The starting design was a 118-residue nanobody modelled against a bacterial HicB family antitoxin from a type II toxin-antitoxin system.

Target sequence: MKESARYIKIVEWSDEDESFVGQCPGIIGPCCHGPDEAQVYAELCNIVDEWIEHMKQEGKPLPPPTAGRNVAEKIT

Starting nanobody sequence: EVQLQESGGGLVQAGGSLRLSCAASGSISSISSMGWYRQAPGKQREVVAVIYGGDYTNYVDSVKGRFTISRDNAKNTVYLQMNSLKPEDTAVYYCNVRYSGDSSNQEWGKGTLVTVSS

The two are predicted to dock like this:
Amino acid sequence: MKESARYIKIVEWSDEDESFVGQCPGIIGPCCHGPDEAQVYAELCNIVDEWIEHMKQEGKPLPPPTAGRNVAEKIT
Amino acid sequence: EVQLQESGGGLVQAGGSLRLSCAASGSISSISSMGWYRQAPGKQREVVAVIYGGDYTNYVDSVKGRFTISRDNAKNTVYLQMNSLKPEDTAVYYCNVRYSGDSSNQEWGKGTLVTVSS
Repeated sequence: MKESARYIKIVEWSDEDESFVGQCPGIIGPCCHGPDEAQVYAELCNIVDEWIEHMKQEGKPLPPPTAGRNVAEKIT
Repeated sequence: EVQLQESGGGLVQAGGSLRLSCAASGSISSISSMGWYRQAPGKQREVVAVIYGGDYTNYVDSVKGRFTISRDNAKNTVYLQMNSLKPEDTAVYYCNVRYSGDSSNQEWGKGTLVTVSS
């Protein structure tokens, strides 16, 4: 299992960008967009993997995990 | 397709400053983000800073407070202001563009060497 799976990834429509925008709280803010929601999510996964690999190469502890099956209850 | 032209690399003493520039031309309306990566001898290429749109910036911790990424959308140019340079910042710095779209398409510059002497 990739460590990136432990971080919530958000892909949402942006009226300003007229696009789906991807971000990963704790790892990287808005960083990619595109017209296809699922493909933006795939690109976001790749970007998050890259940033996590850099954090590990710097010898830093990763941020606390943010993913979990009850996350929807926490954001209402 | 987008073409990238880097400039601004060179030799500098520790504590000094450099400003890197990367001008983008071609199909520039398809760009979603721009950034800088670096590769030191014997190491993998790693992200340094990225900018999404004109104002969402992300930095690796080793450069926070010292490096500033910015973008001039009118000139389609991304900058990396590097202050308080350290010998460990020595690397080839690459400009990067990510396209708006549904693929992992990226473009890379040819790189510009930054050498920081102690």

Every structure and outcome described here was predicted by computation, and no binding was tested experimentally. Residues are numbered sequentially along each chain, without an antibody numbering scheme.

The nanobody lay along a target helix and a neighbouring loop and strand. From its framework, Y37 and Q44 hydrogen-bonded to the target's E50 and Q57, V47 rested against W51 and H54, and D61 formed a salt bridge with K60. In CDR2, V50, Y52, Y56 and N58 covered the target's W51 and the stretch from I28 to C31. CDR3 supplied R98, which paired with target E50.

The first mutant combined S33T, at a CDR1 serine with no stable target contact, and Y56N, at a tyrosine lying on target P30. Predicted affinity was essentially unchanged, and the starting design remained the running best. T33 reached target C31, N56 still lay on P30, and binder S103 settled against target E43. In this pose the P30 contact apparently did not require a ring.

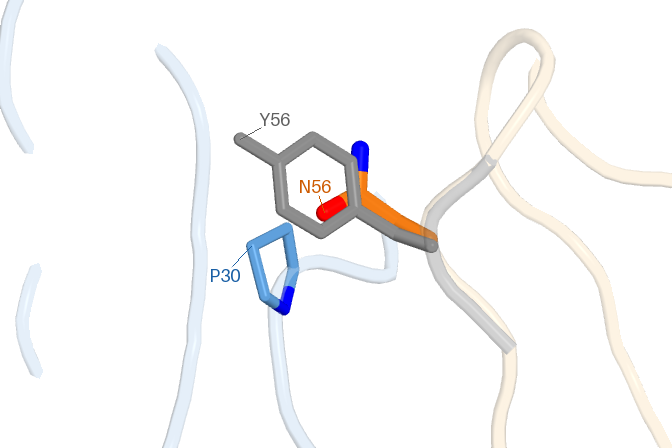
Y56N beside target P30, with the old side chain in gray, the new one in orange and target residues in blue. These views use one predicted model apiece and draw its polar contacts as dashes; the text goes by what most predictions agree on, which may be fewer bonds.

G53S in CDR2 was tried with S103R and S104D in CDR3. Of the old residues, only S103 touched the target, grazing E43. This mutant came out far ahead in the prediction and became the running best. S53 hydrogen-bonded to target H33, R103 formed a salt bridge with target E53, and D104 found no lasting partner. A hydroxyl beside the histidine and a long cation beside the acidic helix were both plausible gains, though the comparison could not separate them.

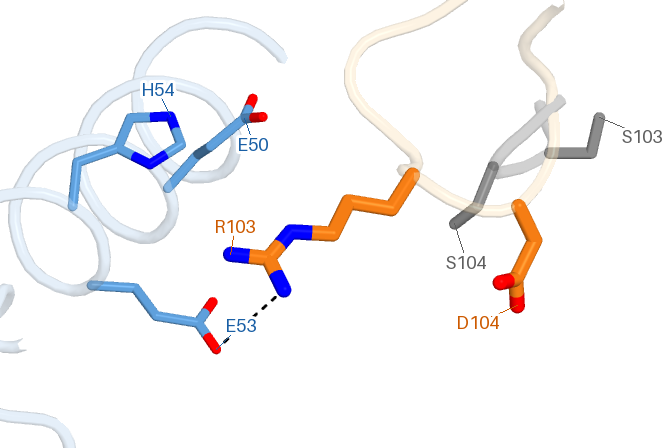
S103R and S104D near target E50, E53 and H54, with the old binder laid onto the new pose.

Next came Y52F, Y59L and R103Q. Y52 now nestled against the target's I28, C31 and I47 and hydrogen-bonded to W51, which Y59 only brushed, while R103 paired with E53. Together the mutations were expected to reduce affinity sharply. F52 kept the nonpolar contacts but had no hydroxyl to offer W51, Q103 lost the salt bridge, and L59 remained marginal. Either polar loss could have been responsible.

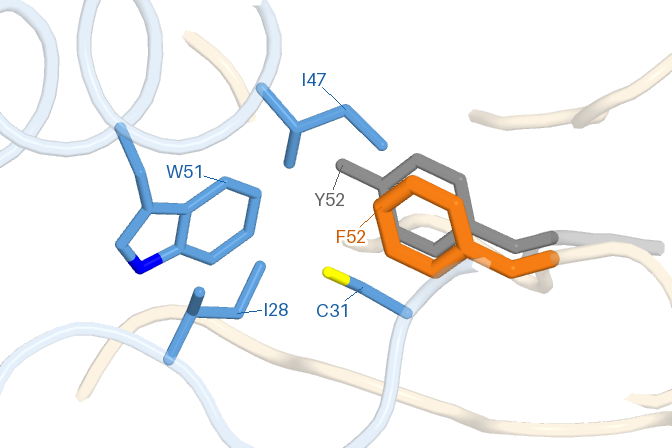
Y52F among target I28, C31, I47 and W51.

V50W enlarged a valine that sat on target W51. Its companion, Y56I, replaced a tyrosine that by now spanned target P30 through H33 and hydrogen-bonded to D17. The pair fell far behind in the prediction, with no reliable placement on the target. One tryptophan may have crowded the other, or isoleucine may have covered too little of the tyrosine's surface.

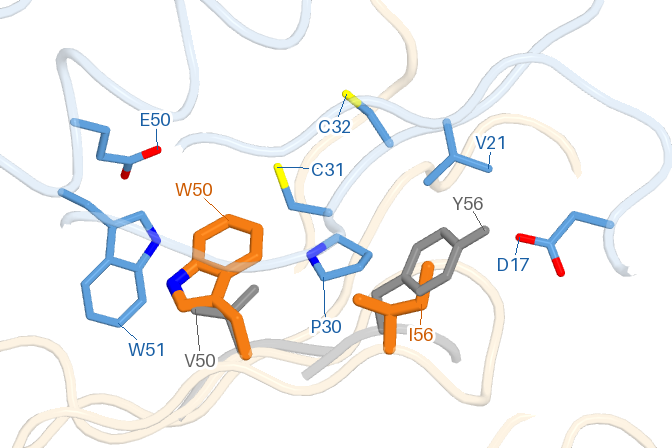
Y56I and V50W laid onto the earlier design's pose, near target D17, P30, C31 and W51.

S30G and M34T altered CDR1 residues that had no persistent contact with the target. The mutant was expected to enhance affinity, and both mutations passed into the running best. Neither new residue engaged the target, so the contacts did not explain the gain. An effect on the shape of CDR1 was possible.

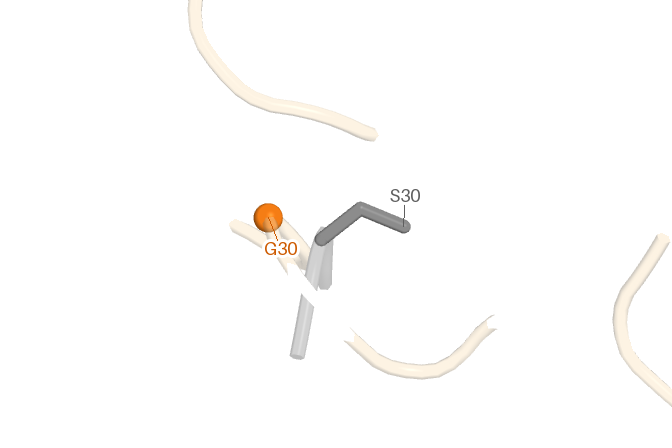
S30G, with no target residue close enough to be drawn.

R103T was then made alone, at an arginine that in the current model only skimmed target E50. Predicted affinity dropped steeply. T103 made no stable contact, and binder R45 lost a backbone hydrogen bond to target Q57. The arginine seemed to matter more than its light contact implied, perhaps because a positive charge attracts an acidic helix even without a fixed salt bridge.

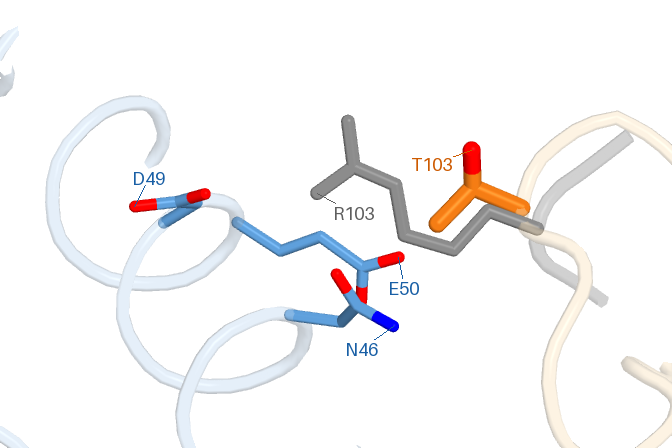
R103T near target N46, D49 and E50.

N58Y put an aromatic ring in place of an asparagine tucked against target I28 and W51. It came out far behind in the prediction. Yet Y58 kept those neighbours, extended over target G29 and P30, and hydrogen-bonded to their backbone. These added contacts did not account for the loss, although fitting the ring may have strained the surrounding interface.

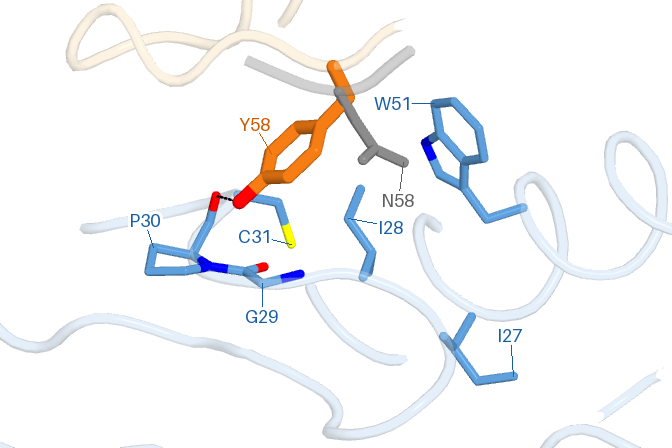
N58Y beside target I28, G29, P30 and W51.

Another mutant joined S53T, at the serine bonded to target H33, with N58L, at the asparagine against I28 and W51. A large reduction in affinity was predicted. L58 preserved the packing, but T53 merely leaned on H33, and binder Y52 lost its hydrogen bond to target W51. Even modest changes in shape appeared able to disturb the polar contacts of CDR2.

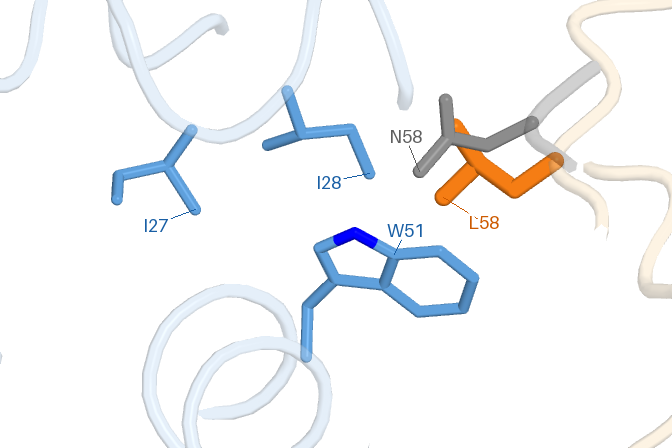
N58L beside target I27, I28 and W51.

Y52W replaced the tyrosine that met target I28, C31, I47 and W51, while G54S added a side chain to a glycine just within reach of H33. The prediction placed this mutant well behind the running best. W52 retained the nonpolar contacts without the bond to W51. S54 bonded to the backbone of target P30 and C31, and binder Y56 shifted from target D17 and H33 toward G29. The new bonds may have been a poor exchange for those lost.

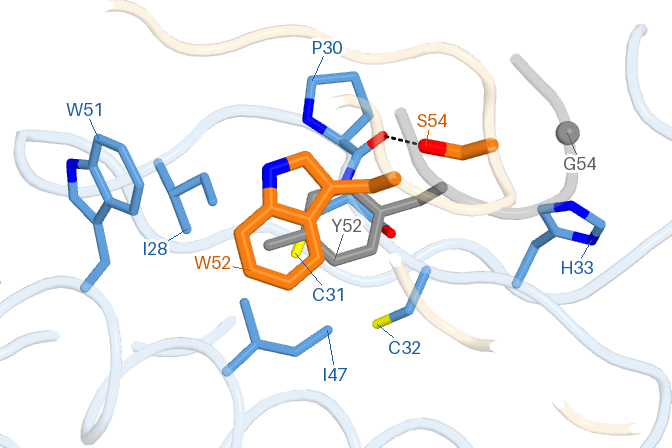
Y52W and G54S among target I28, P30, C31, H33, I47 and W51.

Y52L and N58Y together changed residues that shared target I28 and W51 as partners. The combination was expected to reduce affinity greatly, and no convincing complex emerged. N58Y alone had fared badly but still docked, so removing the ring at 52 probably added to the damage.

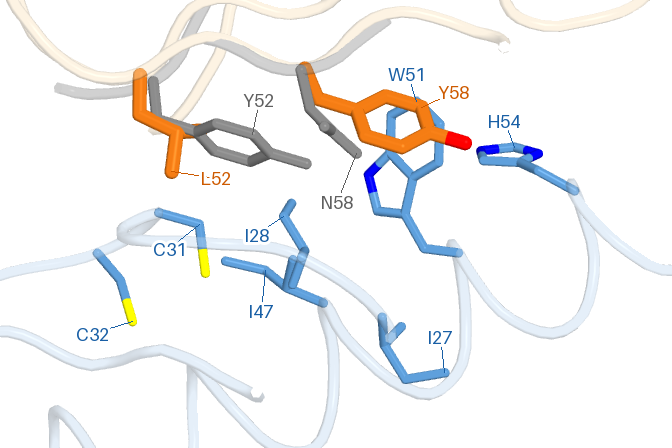
Y52L and N58Y laid onto the earlier design's pose, near target I28, C31, I47 and W51.

Y52K, on its own, substituted a flexible cation for the ring lying on target I28, C31 and I47 and bonded to W51. This mutant trailed by a wide margin in the prediction and had no dependable pose. Lysine would presumably have brought a charge into a nonpolar site while giving up both the ring and its hydroxyl.

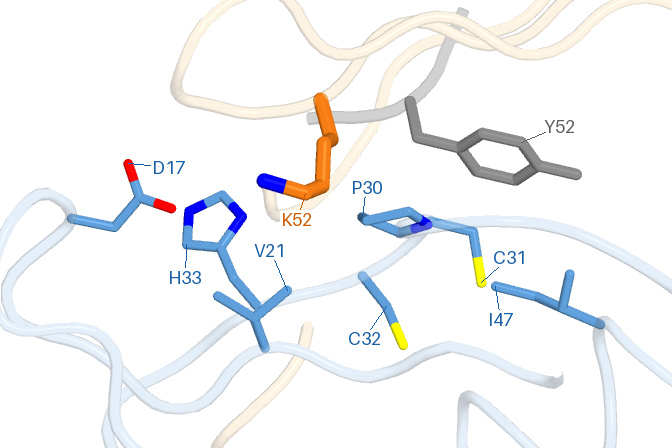
Y52K near target P30, C31, H33 and I47.

Y52L was also combined with R98L and R103N, changing the same tyrosine, the arginine paired with target E50, and the arginine grazing that glutamate. Expected affinity was much lower, and the binding position was uncertain. Losing the ring along with the positive charges probably weakened the hold on both loop and helix, but the share due to R98L could not be judged.

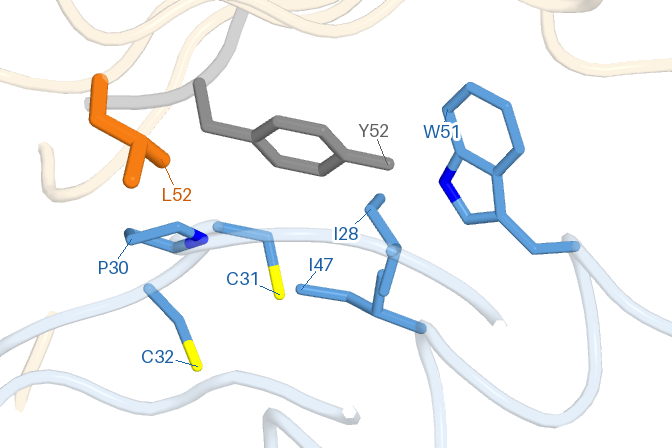
Y52L near target I28, C31, I47 and W51.

Y56Q and N58F exchanged a ring for an amide and an amide for a ring. Y56 had stretched from target D17 across P30 to H33, and N58 had adjoined I28 and W51. The mutant came out far behind in the prediction, without a trustworthy pose. Bulk at 58 was a likely cause, and reduced coverage at 56 may have contributed.

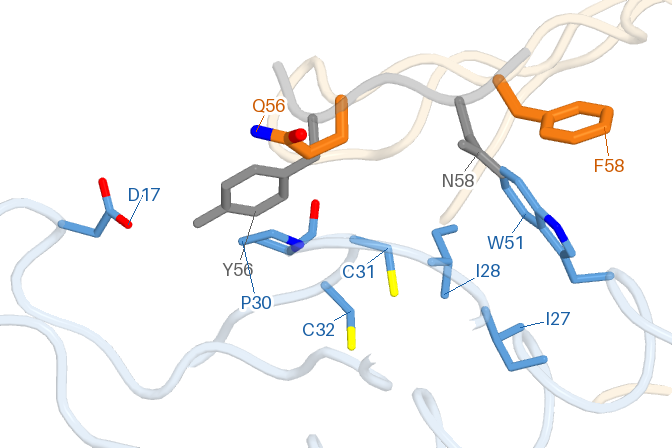
Y56Q and N58F near target D17, I28, P30, C31 and W51.

Y52L, Y56F and N58V made CDR2 more hydrophobic, removing the hydroxyls bonded to target W51 and D17 and the amide beside I28. They were predicted to reduce affinity severely, and the nanobody could not be placed with confidence. Nonpolar surface alone seemed an inadequate substitute for the original shapes and hydrogen bonds.

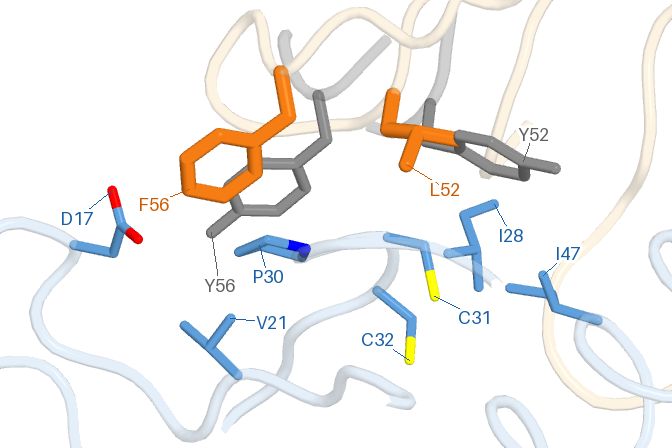
Y56F and Y52L near target D17, I28, P30, C31 and I47.

G54L introduced a branched nonpolar side chain at the glycine that scarcely reached target H33. It came out ahead in the prediction and was carried forward as the running best. L54 lay against target D17, V21 and H33. Binder Y56 gave up target D17, C31 and H33, moving onto I28 and G29 and bonding to the G29 backbone. Leucine probably filled space that glycine had left open, while the tyrosine found another useful seat.

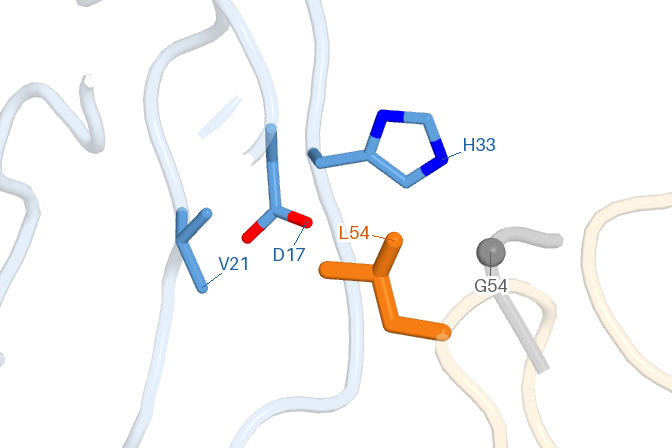
G54L against target D17, V21 and H33.

N58F was then tested singly, again at the asparagine next to target I28 and W51. The expected result was a large loss of affinity. F58 kept both contacts, but binder V50 came away from target W51, and binder S62 lost its backbone hydrogen bond to target E58. As with tyrosine, the ring may have displaced neighbouring parts of the interface.

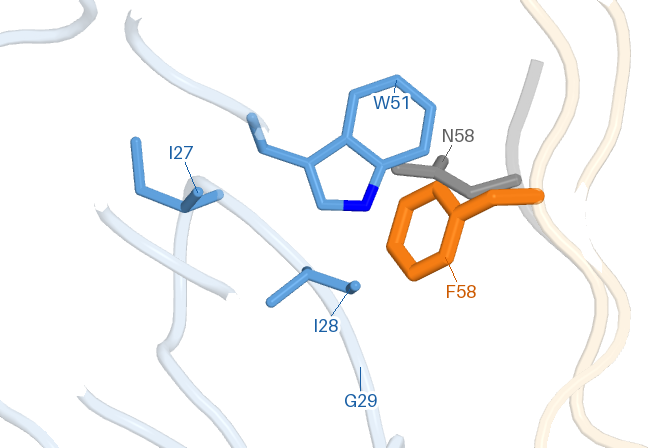
N58F beside target I27, I28, G29 and W51.

G30S, Y56F and R103S were made together. G30 had no target partner, Y56 covered target I28 to P30 and bonded to the G29 backbone, and R103 lay along E50 while pairing with E53. The mutant came out behind in the prediction and was not kept. Neither serine made a stable contact. F56 lost the hydrogen bond and slid toward target V21 and C31, while binder L54 left V21. The missing charge and hydroxyl were both plausible causes.

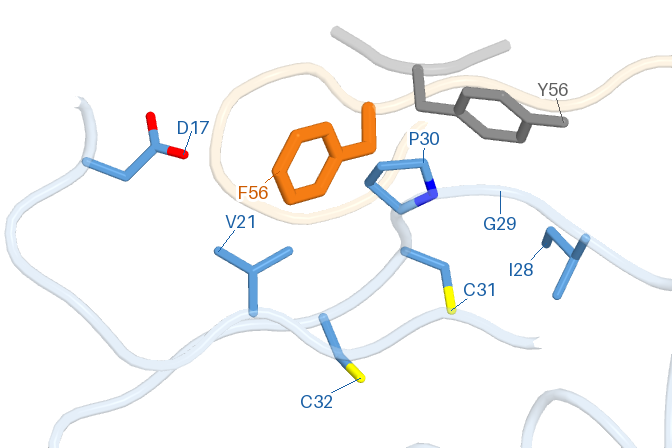
Y56F near target V21, I28, G29, P30 and C31.

The best design overall was therefore the G54L mutant, which carried S30G, M34T, G53S, G54L, S103R and S104D. It stood far ahead of the starting design in the prediction, and its interface was modelled with confidence.

Final nanobody sequence: EVQLQESGGGLVQAGGSLRLSCAASGSISGISSTGWYRQAPGKQREVVAVIYSLDYTNYVDSVKGRFTISRDNAKNTVYLQMNSLKPEDTAVYYCNVRYSGDRDNQEWGKGTLVTVSS

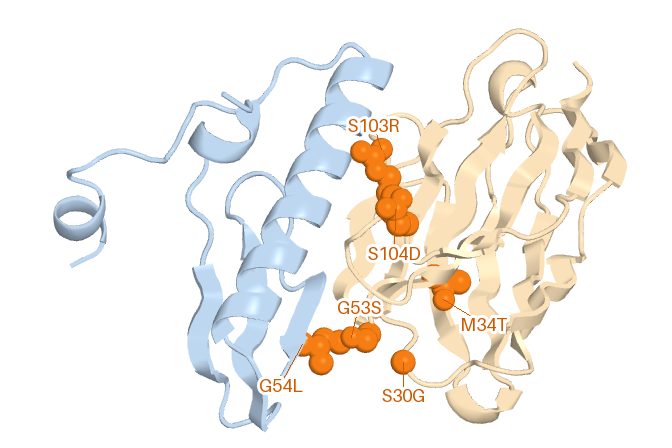
The whole final complex, with the target in pale blue, the binder in pale orange and side chains that differ from the start as orange spheres.

For this target, the predictions favored a closely fitted CDR2 flanked by positive charge. At binder position 52 they favored tyrosine, with its ring on target I28, C31 and I47 and its hydroxyl bonded to W51. Compact residues suited the rest of the W51 site: valine at 47 and 50, and asparagine at 58. The best design placed a small hydroxyl at 53 toward target H33, leucine at 54 over D17, V21 and H33, and tyrosine at 56 along the I28 to P30 loop, although 56 had tolerated asparagine in the starting pose. Arginines at 98 and 103 answered the target's E50 and E53, with the evidence firmer for 103, and framework residues 45 and 60 to 62 held the helix end around target Q57 and E58.

The predictions disfavored aromatic bulk at 58, lysine at 52 and neutral replacements at 103, and every mutant lacking Y52 fell far behind. They favored keeping the hydrogen bonds of CDR2 over making it uniformly hydrophobic, and adding nonpolar bulk where there was room for it, as at 54.